A three-helix-face problem: editing a minibinder for a YlxR family protein

The target here is a YlxR family protein from Cyanophyceae, a class of cyanobacteria, and the sequence used may be only one domain of it. The binder is a 94-residue minibinder. Everything below, from the shapes of the complexes to the verdict on each variant, is computed from predicted structures; nothing has been measured.

Target sequence: MKPQHRRCLSCRKVAPKNEFWRIVRVYPSRQIQLDQGMGRSAYLCPQASCLQAARQKNRLGRALKAPVPDAVYEQLLARLVHSV

Starting binder sequence: QNKKYSKLVKNEVKKLIPKVRKEARRRFSKKADYEEAEEKLWDFAEYLINSFVDKVRKKISSQDIIDFIEENIKDAVDKVLEKIIDRLRRRRAQ

Computed backbone of the complex, before any changes:
Amino acid sequence: MKPQHRRCLSCRKVAPKNEFWRIVRVYPSRQIQLDQGMGRSAYLCPQASCLQAARQKNRLGRALKAPVPDAVYEQLLARLVHSV
Amino acid sequence: QNKKYSKLVKNEVKKLIPKVRKEARRRFSKKADYEEAEEKLWDFAEYLINSFVDKVRKKISSQDIIDFIEENIKDAVDKVLEKIIDRLRRRRAQ
């Protein structure tokens, strides 16, 4: 994989990392943050199907090894509604 | 899962740790913006892990085995990164 490319957690698409939402478990606080920060990360295509798949069975939380607040999912969903 | 894949992960972690430590020394030796350096070190480690996992995907078709390998190598490298960053932050506080 090229240095600036990442893979979607849900659909496994490979693309430049700026095409994805980035969800970060920030070190050392372990709080979940969107887009920026240092820590363990997961990447998602900005589309409803990938967001829903990441939420099912706590897939995103398992990938980050941290609980993901409902507010994080609601913020990402709001991005999709406002981008229409 | 089995001894073969756990050994594969252990061997790769042994190769990656020196690369991560060398990159940390390079980025922090004279850096004034340590927050940027920490973020870029984490990005570098992600690249190394992704490059290895891509090689695994070429040789192994089982998604369960690939997930096991990826999860374990990420965990091992995350621990190394956290120790490096903690050490560097302690030095700055002195």

The starting design lays two of its helices, the second and the third, against the target. The target's surface here is rich in arginine and lysine, and the binder meets it with many acidic side chains. On helix 2, the binder's Asp43 and Glu46 form salt bridges with the target's Arg6, and Asp54 pairs with the target's Arg7 while hydrogen-bonding to the backbone of its Met1. On helix 3, Glu71, Asp75 and Asp78 gather around the target's Arg40, and Glu82 reaches its Arg25. Between these charges sit less polar contacts: the binder's Trp42 against the target's Met38 and Gly39, Tyr47 against Lys2 and Pro3, and Ile85 against Tyr27 and Met38. Each variant below is built on the best design so far, and a mutation is kept only if the variant is predicted to do better.

If Lys74 to Val is engineered into this binder, the target is predicted to find it a looser partner. Lys74 sits on helix 3 against the target's Arg40, and Val74 still touches that arginine. Removing a positive charge from beside another might have been expected to help, so the local contact doesn't explain the result. The visible losses are on helix 2, where Glu46 gives up its hydrogen bond to the target's Tyr43 and Asp54 lets go of Met1. The starting design remains the best design so far.

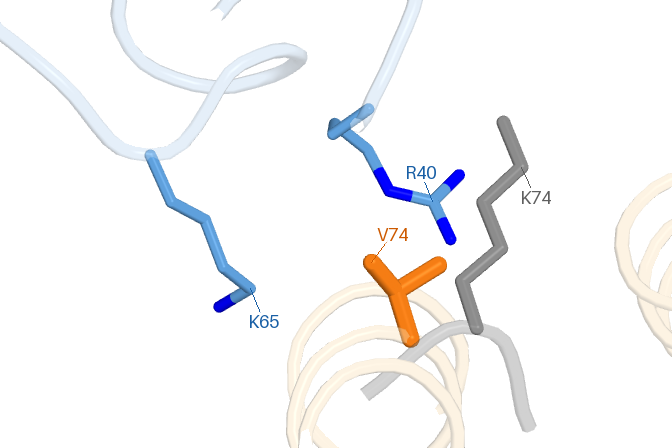
Lys74 to Val near the target's Arg40 and Lys65, with the old side chain in gray, the new one in orange and the target's residues in blue. Dashes in these pictures mark polar contacts in a single prediction; the text goes by what most predictions agree on, which may be fewer bonds.

The binder with Asn50 to Pro and Gln63 to Lys is a weaker predicted hit than the best design so far. Asn50, on helix 2, rests against the target's Met1, and Pro50 still does. Gln63, on helix 3, has only a marginal contact with the target's Arg12, and Lys63 has no lasting one. Nearby, Asp54 loses its contacts with Met1. Proline fits poorly inside a helix, which may have disturbed this stretch, but the two mutations were made together and can't be separated. Neither is kept.

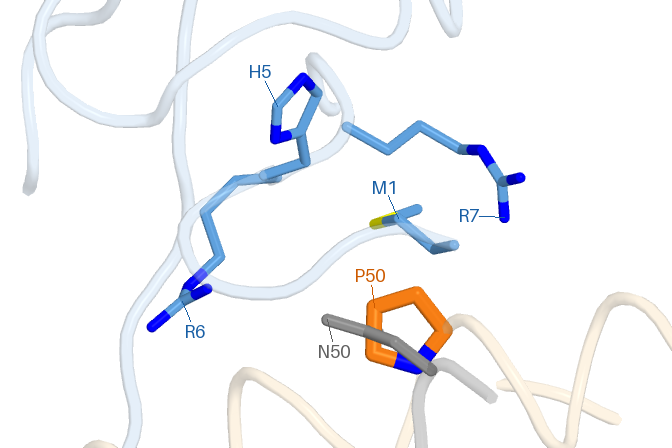
Asn50 to Pro on helix 2, with the target's Met1, His5, Arg6 and Arg7.

Glu46 to Leu, applied to this binder, is predicted to yield a looser binder of the target. Glu46 is on helix 2, where it forms a salt bridge with the target's Arg6 and a hydrogen bond to its Tyr43. Leu46 still leans on Arg6, but both polar interactions are gone. The likely reason is simple: leucine has no charge to offer an arginine. The glutamate stays.

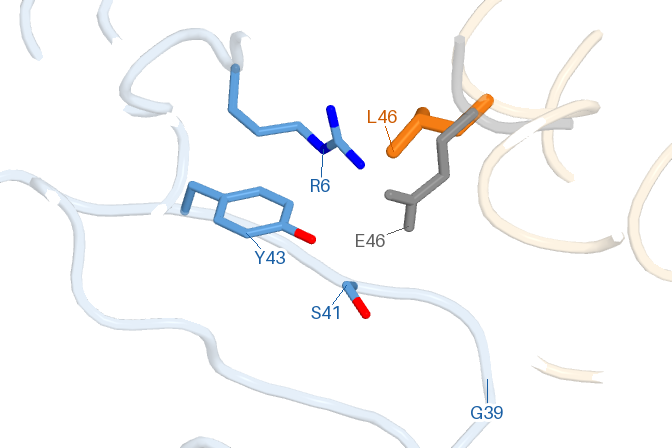
Glu46 to Leu, with the target's Arg6, Gly39, Ser41 and Tyr43.

If Glu82 to Pro and Arg89 to Leu are engineered into this binder, the target is predicted to find it a much looser partner. Both residues are on helix 3. Glu82 pairs with the target's Arg25 and lies against its Tyr27, while Arg89 only grazes Tyr27, Pro28 and Met38. The model finds no reliable placement for the variant, so there are no new contacts to read. A proline within helix 3 is a plausible culprit, though the pairing leaves that unproven. The best design so far is unchanged.

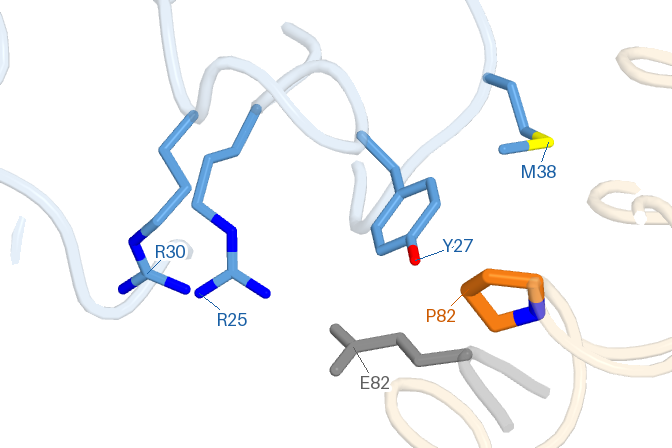
Glu82 to Pro on helix 3, with the target's Arg25, Tyr27, Arg30 and Met38.

The binder with Tyr47 to Phe and Ile85 to Val is predicted to be a weaker hit than the best design so far. On helix 2, Phe47 keeps Tyr47's contacts with the target's Lys2 and Pro3. On helix 3, Val85 still meets the target's Met38 but no longer its Tyr27, as might be expected of a smaller side chain. Glu82 also loses its salt bridge with the target's Arg25. The contacts point toward position 85, but they don't settle which mutation matters. Both are dropped.

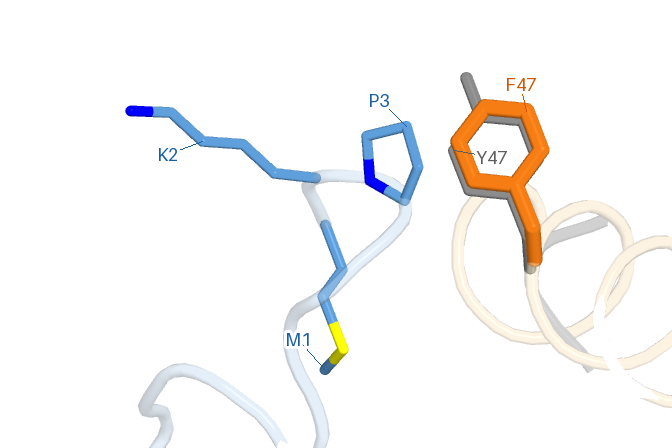
Tyr47 to Phe, with the target's Met1, Lys2 and Pro3.

Asp54 to Ile and Glu82 to Leu, applied together to this binder, are predicted to yield a far looser binder of the target. Asp54, on helix 2, holds the target's Met1 backbone and pairs with its Arg7; Glu82, on helix 3, pairs with Arg25 and touches Tyr27. Both replacements are uncharged, so neither can form a salt bridge with an arginine, which probably contributes. The prediction no longer docks the variant with any confidence, and the share owed to each mutation is unknown. The acids remain in the best design so far.

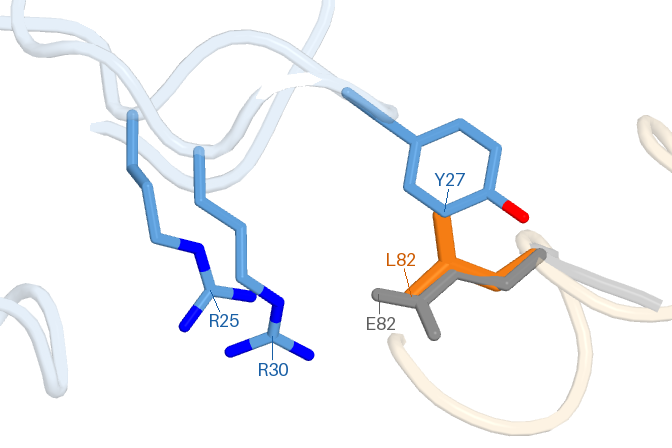
Glu82 to Leu, laid onto the earlier design's pose, with the target's Arg25, Tyr27 and Arg30.

If Glu46 to Arg is engineered into this binder, the target is predicted to find it a much looser partner. This returns to the helix 2 position that pairs with the target's Arg6 and hydrogen-bonds to its Tyr43. Arginine reverses the charge, so attraction to Arg6 would become repulsion, a likely reason that no dependable complex is predicted. Glu46 is retained.

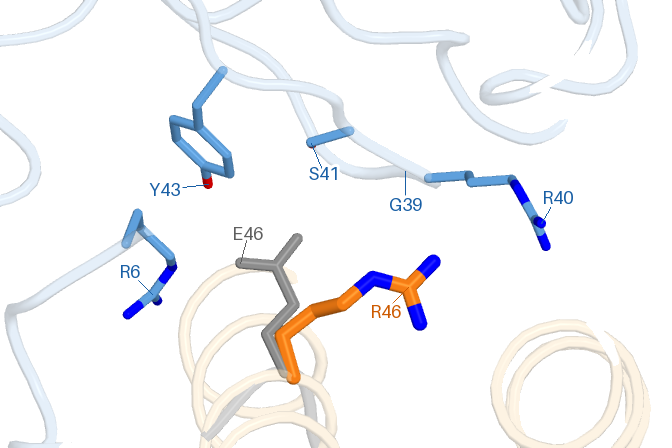
Glu46 to Arg, laid onto the earlier design's pose, with the target's Arg6, Gly39, Arg40, Ser41 and Tyr43.

The binder with Asp75 to His and Arg89 to Ile is predicted to be a far weaker hit than the best design so far. Asp75, on helix 3, forms salt bridges with the target's Arg40 and Lys65, whereas Arg89 has only slight contact with the target. Histidine can't supply the negative charge those two basic residues were paired with, which may be part of the trouble. The model can't place this variant with confidence, and the two effects can't be told apart. Neither mutation goes forward.

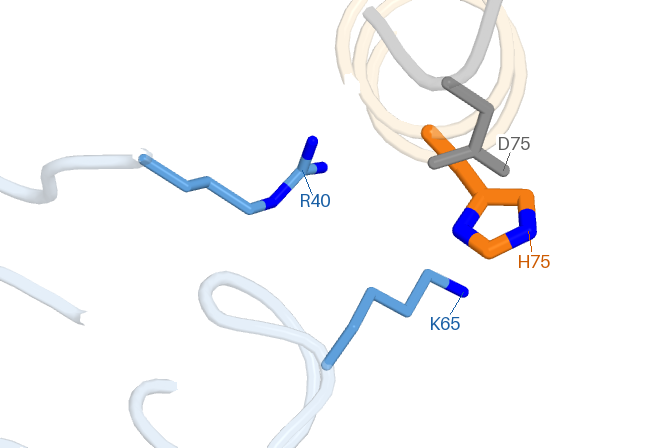
Asp75 to His, with the target's Arg40 and Lys65.

Tyr47 to Val, applied to this binder, is predicted to yield a much looser binder of the target. Tyr47 covers the target's Lys2 and Pro3; Val47, smaller and without an aromatic ring, reaches only Pro3. Other contacts shift too. Asp54 leaves the target's Met1 and Asp75 loses its salt bridge with Arg40, while Glu70 gains one with Arg12 and Asp78 one with Arg25. The new pairings evidently don't compensate in the prediction, and the lost bulk at 47 is a reasonable explanation. Tyrosine stays.

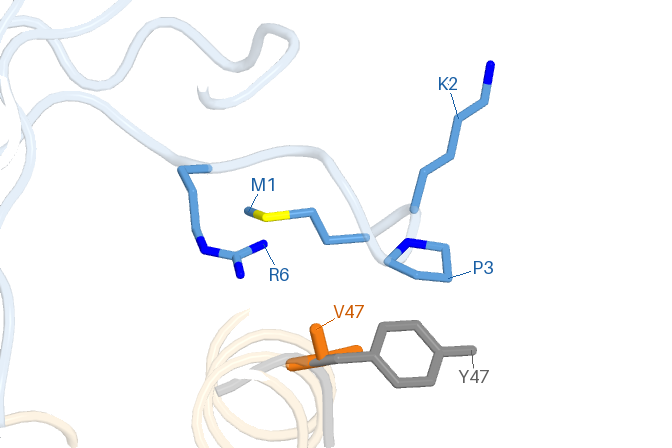
Tyr47 to Val, with the target's Met1, Lys2, Pro3 and Arg6.

If Glu46 to His is engineered into this binder, the target is predicted to find it a far looser partner. Histidine is polar and could in principle hydrogen-bond, but it lacks the negative charge that Glu46 offers the target's Arg6. That loss is the likeliest reason the predicted complex is no longer reliable. The best design so far keeps its glutamate.

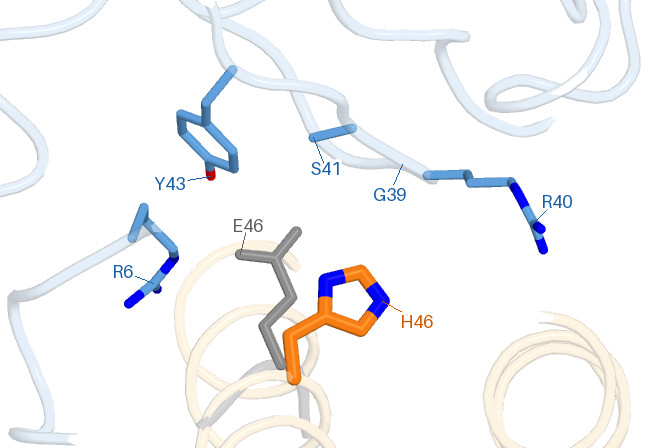
Glu46 to His, laid onto the earlier design's pose, with the target's Arg6, Gly39, Arg40, Ser41 and Tyr43.

The binder with Tyr47 to His and Arg57 to His is predicted to be a far weaker hit than the best design so far. Both positions are on helix 2. Tyr47 sits on the target's Lys2 and Pro3, while Arg57 lies against Arg7, with Arg12 also close by, an arrangement of like charges that looks unfavorable on paper. No trustworthy pose emerges for the variant. Histidine's smaller ring may cover Lys2 and Pro3 less well, but the double change hides which position is responsible. Both original residues stay.

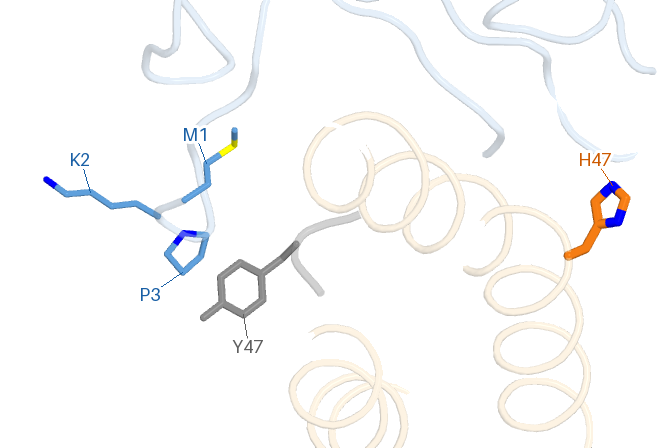
Tyr47 to His, laid onto the earlier design's pose, with the target's Met1, Lys2 and Pro3.

Arg89 to Met, applied to this binder, is predicted to yield a much looser binder of the target. Arg89, toward the end of helix 3, makes only fleeting contact with the target's Tyr27, Pro28 and Met38. Nothing in so light a touch explains so large a predicted drop, and the variant has no confident placement to consult. The arginine is kept, its role unexplained.

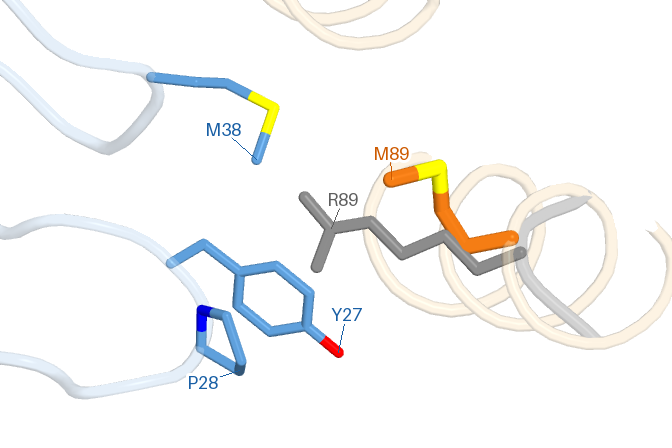
Arg89 to Met, laid onto the earlier design's pose, with the target's Tyr27, Pro28 and Met38.

If Asp78 to Glu is engineered into this binder, the target is predicted to find it a tighter partner. Asp78, on helix 3, forms a salt bridge with the target's Arg40. Glu78 keeps that bridge, adds another with Arg25 and lies against Arg40 as well. Glutamate has the same charge on a longer side chain, which probably lets it serve both arginines. Glu82 gives up its own salt bridge with Arg25, so the pairing has in effect changed hands. Glu78 is carried forward, and this variant becomes the best design so far.

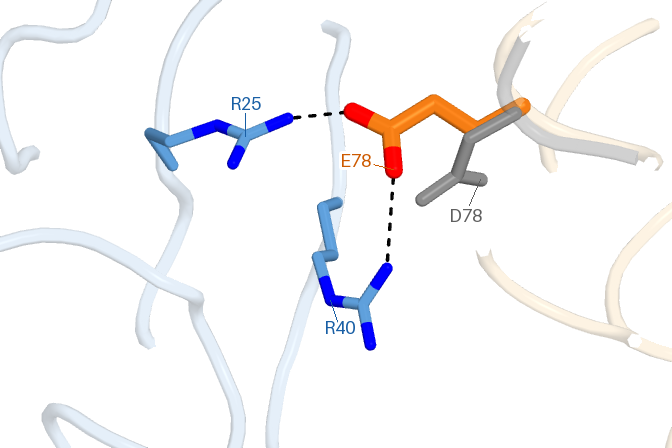
Asp78 to Glu, with the target's Arg25 and Arg40.

The binder with Arg57 to Asp, now on the Glu78 background, is predicted to be a far weaker hit than the best design so far. Arg57 is the helix 2 residue close to the target's Arg7 and Arg12. By charge alone, an aspartate should suit that spot better, yet the model loses its confident pose. The contacts don't explain why. Arg57 stays.

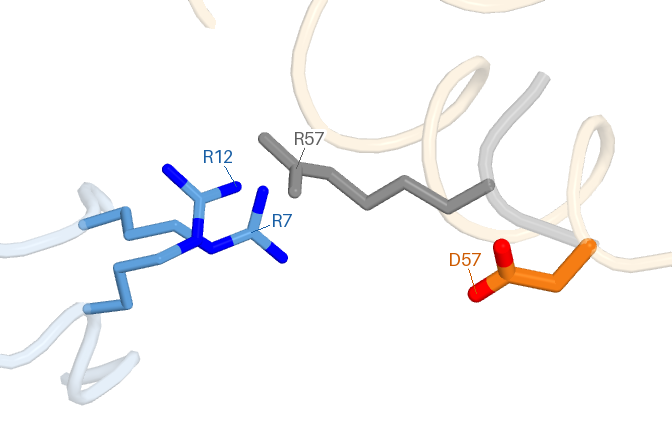
Arg57 to Asp, with the target's Arg7 and Arg12.

Glu46 to Leu, applied to this binder a second time but now alongside Glu78, is predicted to yield a much looser binder of the target. The glutamate's salt bridge with the target's Arg6 and hydrogen bond to Tyr43 are again what is at stake. This time the prediction offers no dependable pose at all. Leucine's missing charge remains the likely reason, and the better-predicted background doesn't rescue it. Glu46 is kept.

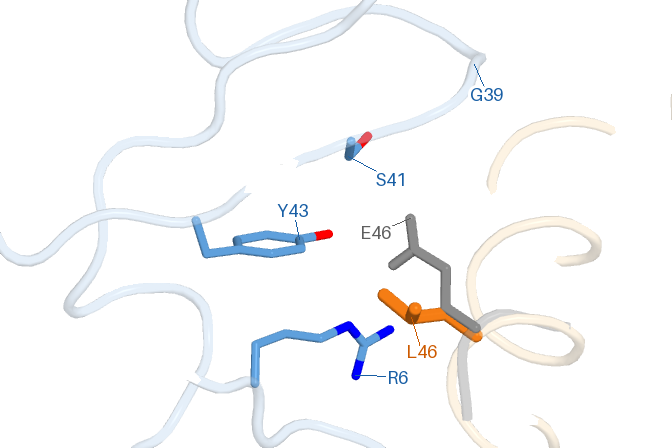
Glu46 to Leu, laid onto the earlier design's pose, with the target's Arg6, Gly39, Ser41 and Tyr43.

If Glu38 to Gly and Lys74 to Val are engineered into this binder, the target is predicted to find it a tighter partner. Both replacements touch the target less: Gly38, on helix 2, only brushes Met38, and Val74, on helix 3, only brushes Arg40. Trp42 also loses its contact with Arg40. The one visible gain is a salt bridge between the binder's Glu39 and the target's Arg22, a favorable pairing of opposite charges that may account for the improvement. Lys74 to Val was predicted to be harmful alone on the starting design, so its effect seems to depend on its surroundings, and neither mutation can claim the credit. Both are carried forward with Glu78.

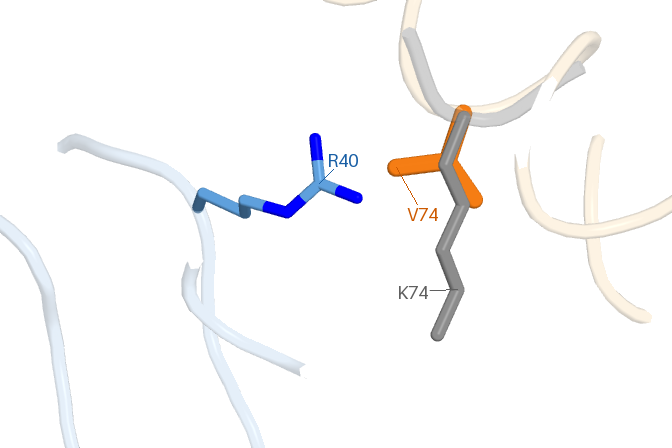
Lys74 to Val, with the target's Arg40.

The binder with Ser51 to Asp is predicted to be a comparable hit to the best design so far. Ser51, on helix 2, has only a faint contact with the target's Met1, and Asp51 has no lasting one. With so little at stake in either case, a level result is unsurprising. Serine stays, as the mutation offers no predicted advantage.

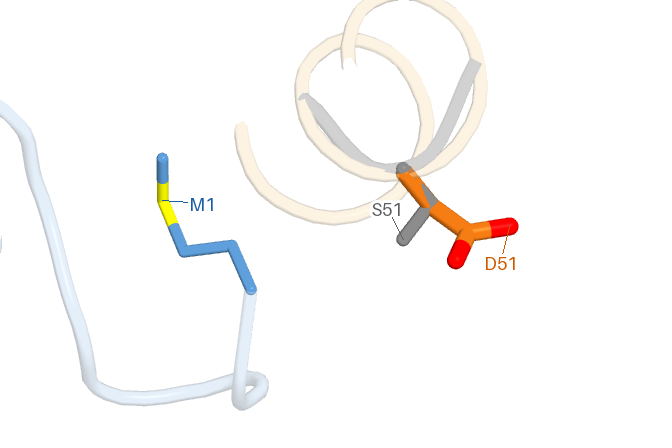
Ser51 to Asp, with the target's Met1.

The overall best is therefore the design carrying Glu38 to Gly, Lys74 to Val and Asp78 to Glu. It is predicted to bind far better than the starting design, with a confidently modelled interface.

Final binder sequence: QNKKYSKLVKNEVKKLIPKVRKEARRRFSKKADYEEAGEKLWDFAEYLINSFVDKVRKKISSQDIIDFIEENIVDAVEKVLEKIIDRLRRRRAQ

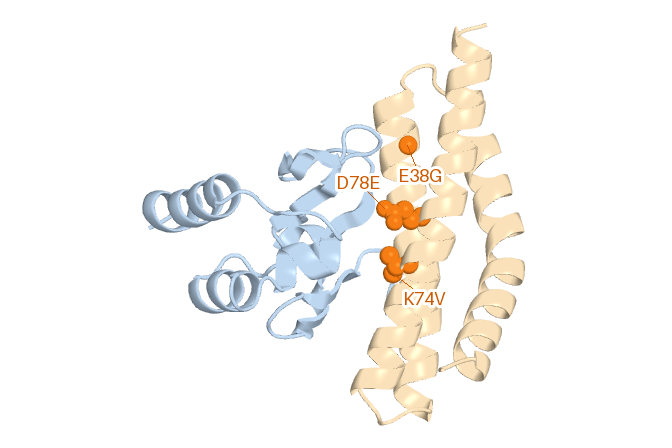
The whole final complex, with the target in pale blue, the binder in pale orange and the side chains that differ from the start as orange spheres.

What this target seems to want, as far as the predictions go, is well-placed negative charge. They favor an acid at binder position 46 most clearly: leucine, arginine and histidine all do worse there, consistent with losing the partner for the target's Arg6. At position 78 they favor glutamate over the shorter aspartate, with the target's Arg25 and Arg40 both in reach. Asp43, Asp54, Glu71 and Asp75 also form salt bridges in the final model, as does Glu39 with Arg22. Keeping these acids is sensible, though 54 and 75 were changed only alongside other residues, and 39, 43 and 71 were never changed.

The less polar contacts matter too. Position 47 appears to need a large aromatic side chain over the target's Lys2 and Pro3; valine is clearly disfavored, while phenylalanine and histidine were tried only in company. Trp42 and Ile85 cover the target's Met38 and Tyr27, and the predictions give no reason to trim them, although tryptophan was never tested and Ile85 only in a pair.

The predictions advise against uncharged or basic side chains at 46, and suggest caution with proline within either helix, since both prolines arrived with a second mutation. They also favor leaving Arg57 and Arg89 alone, even though their contacts don't show why: charge matching is a good guide to this surface, but not a complete one. Position 51, at the edge of the contact, looks more forgiving, at least toward aspartate.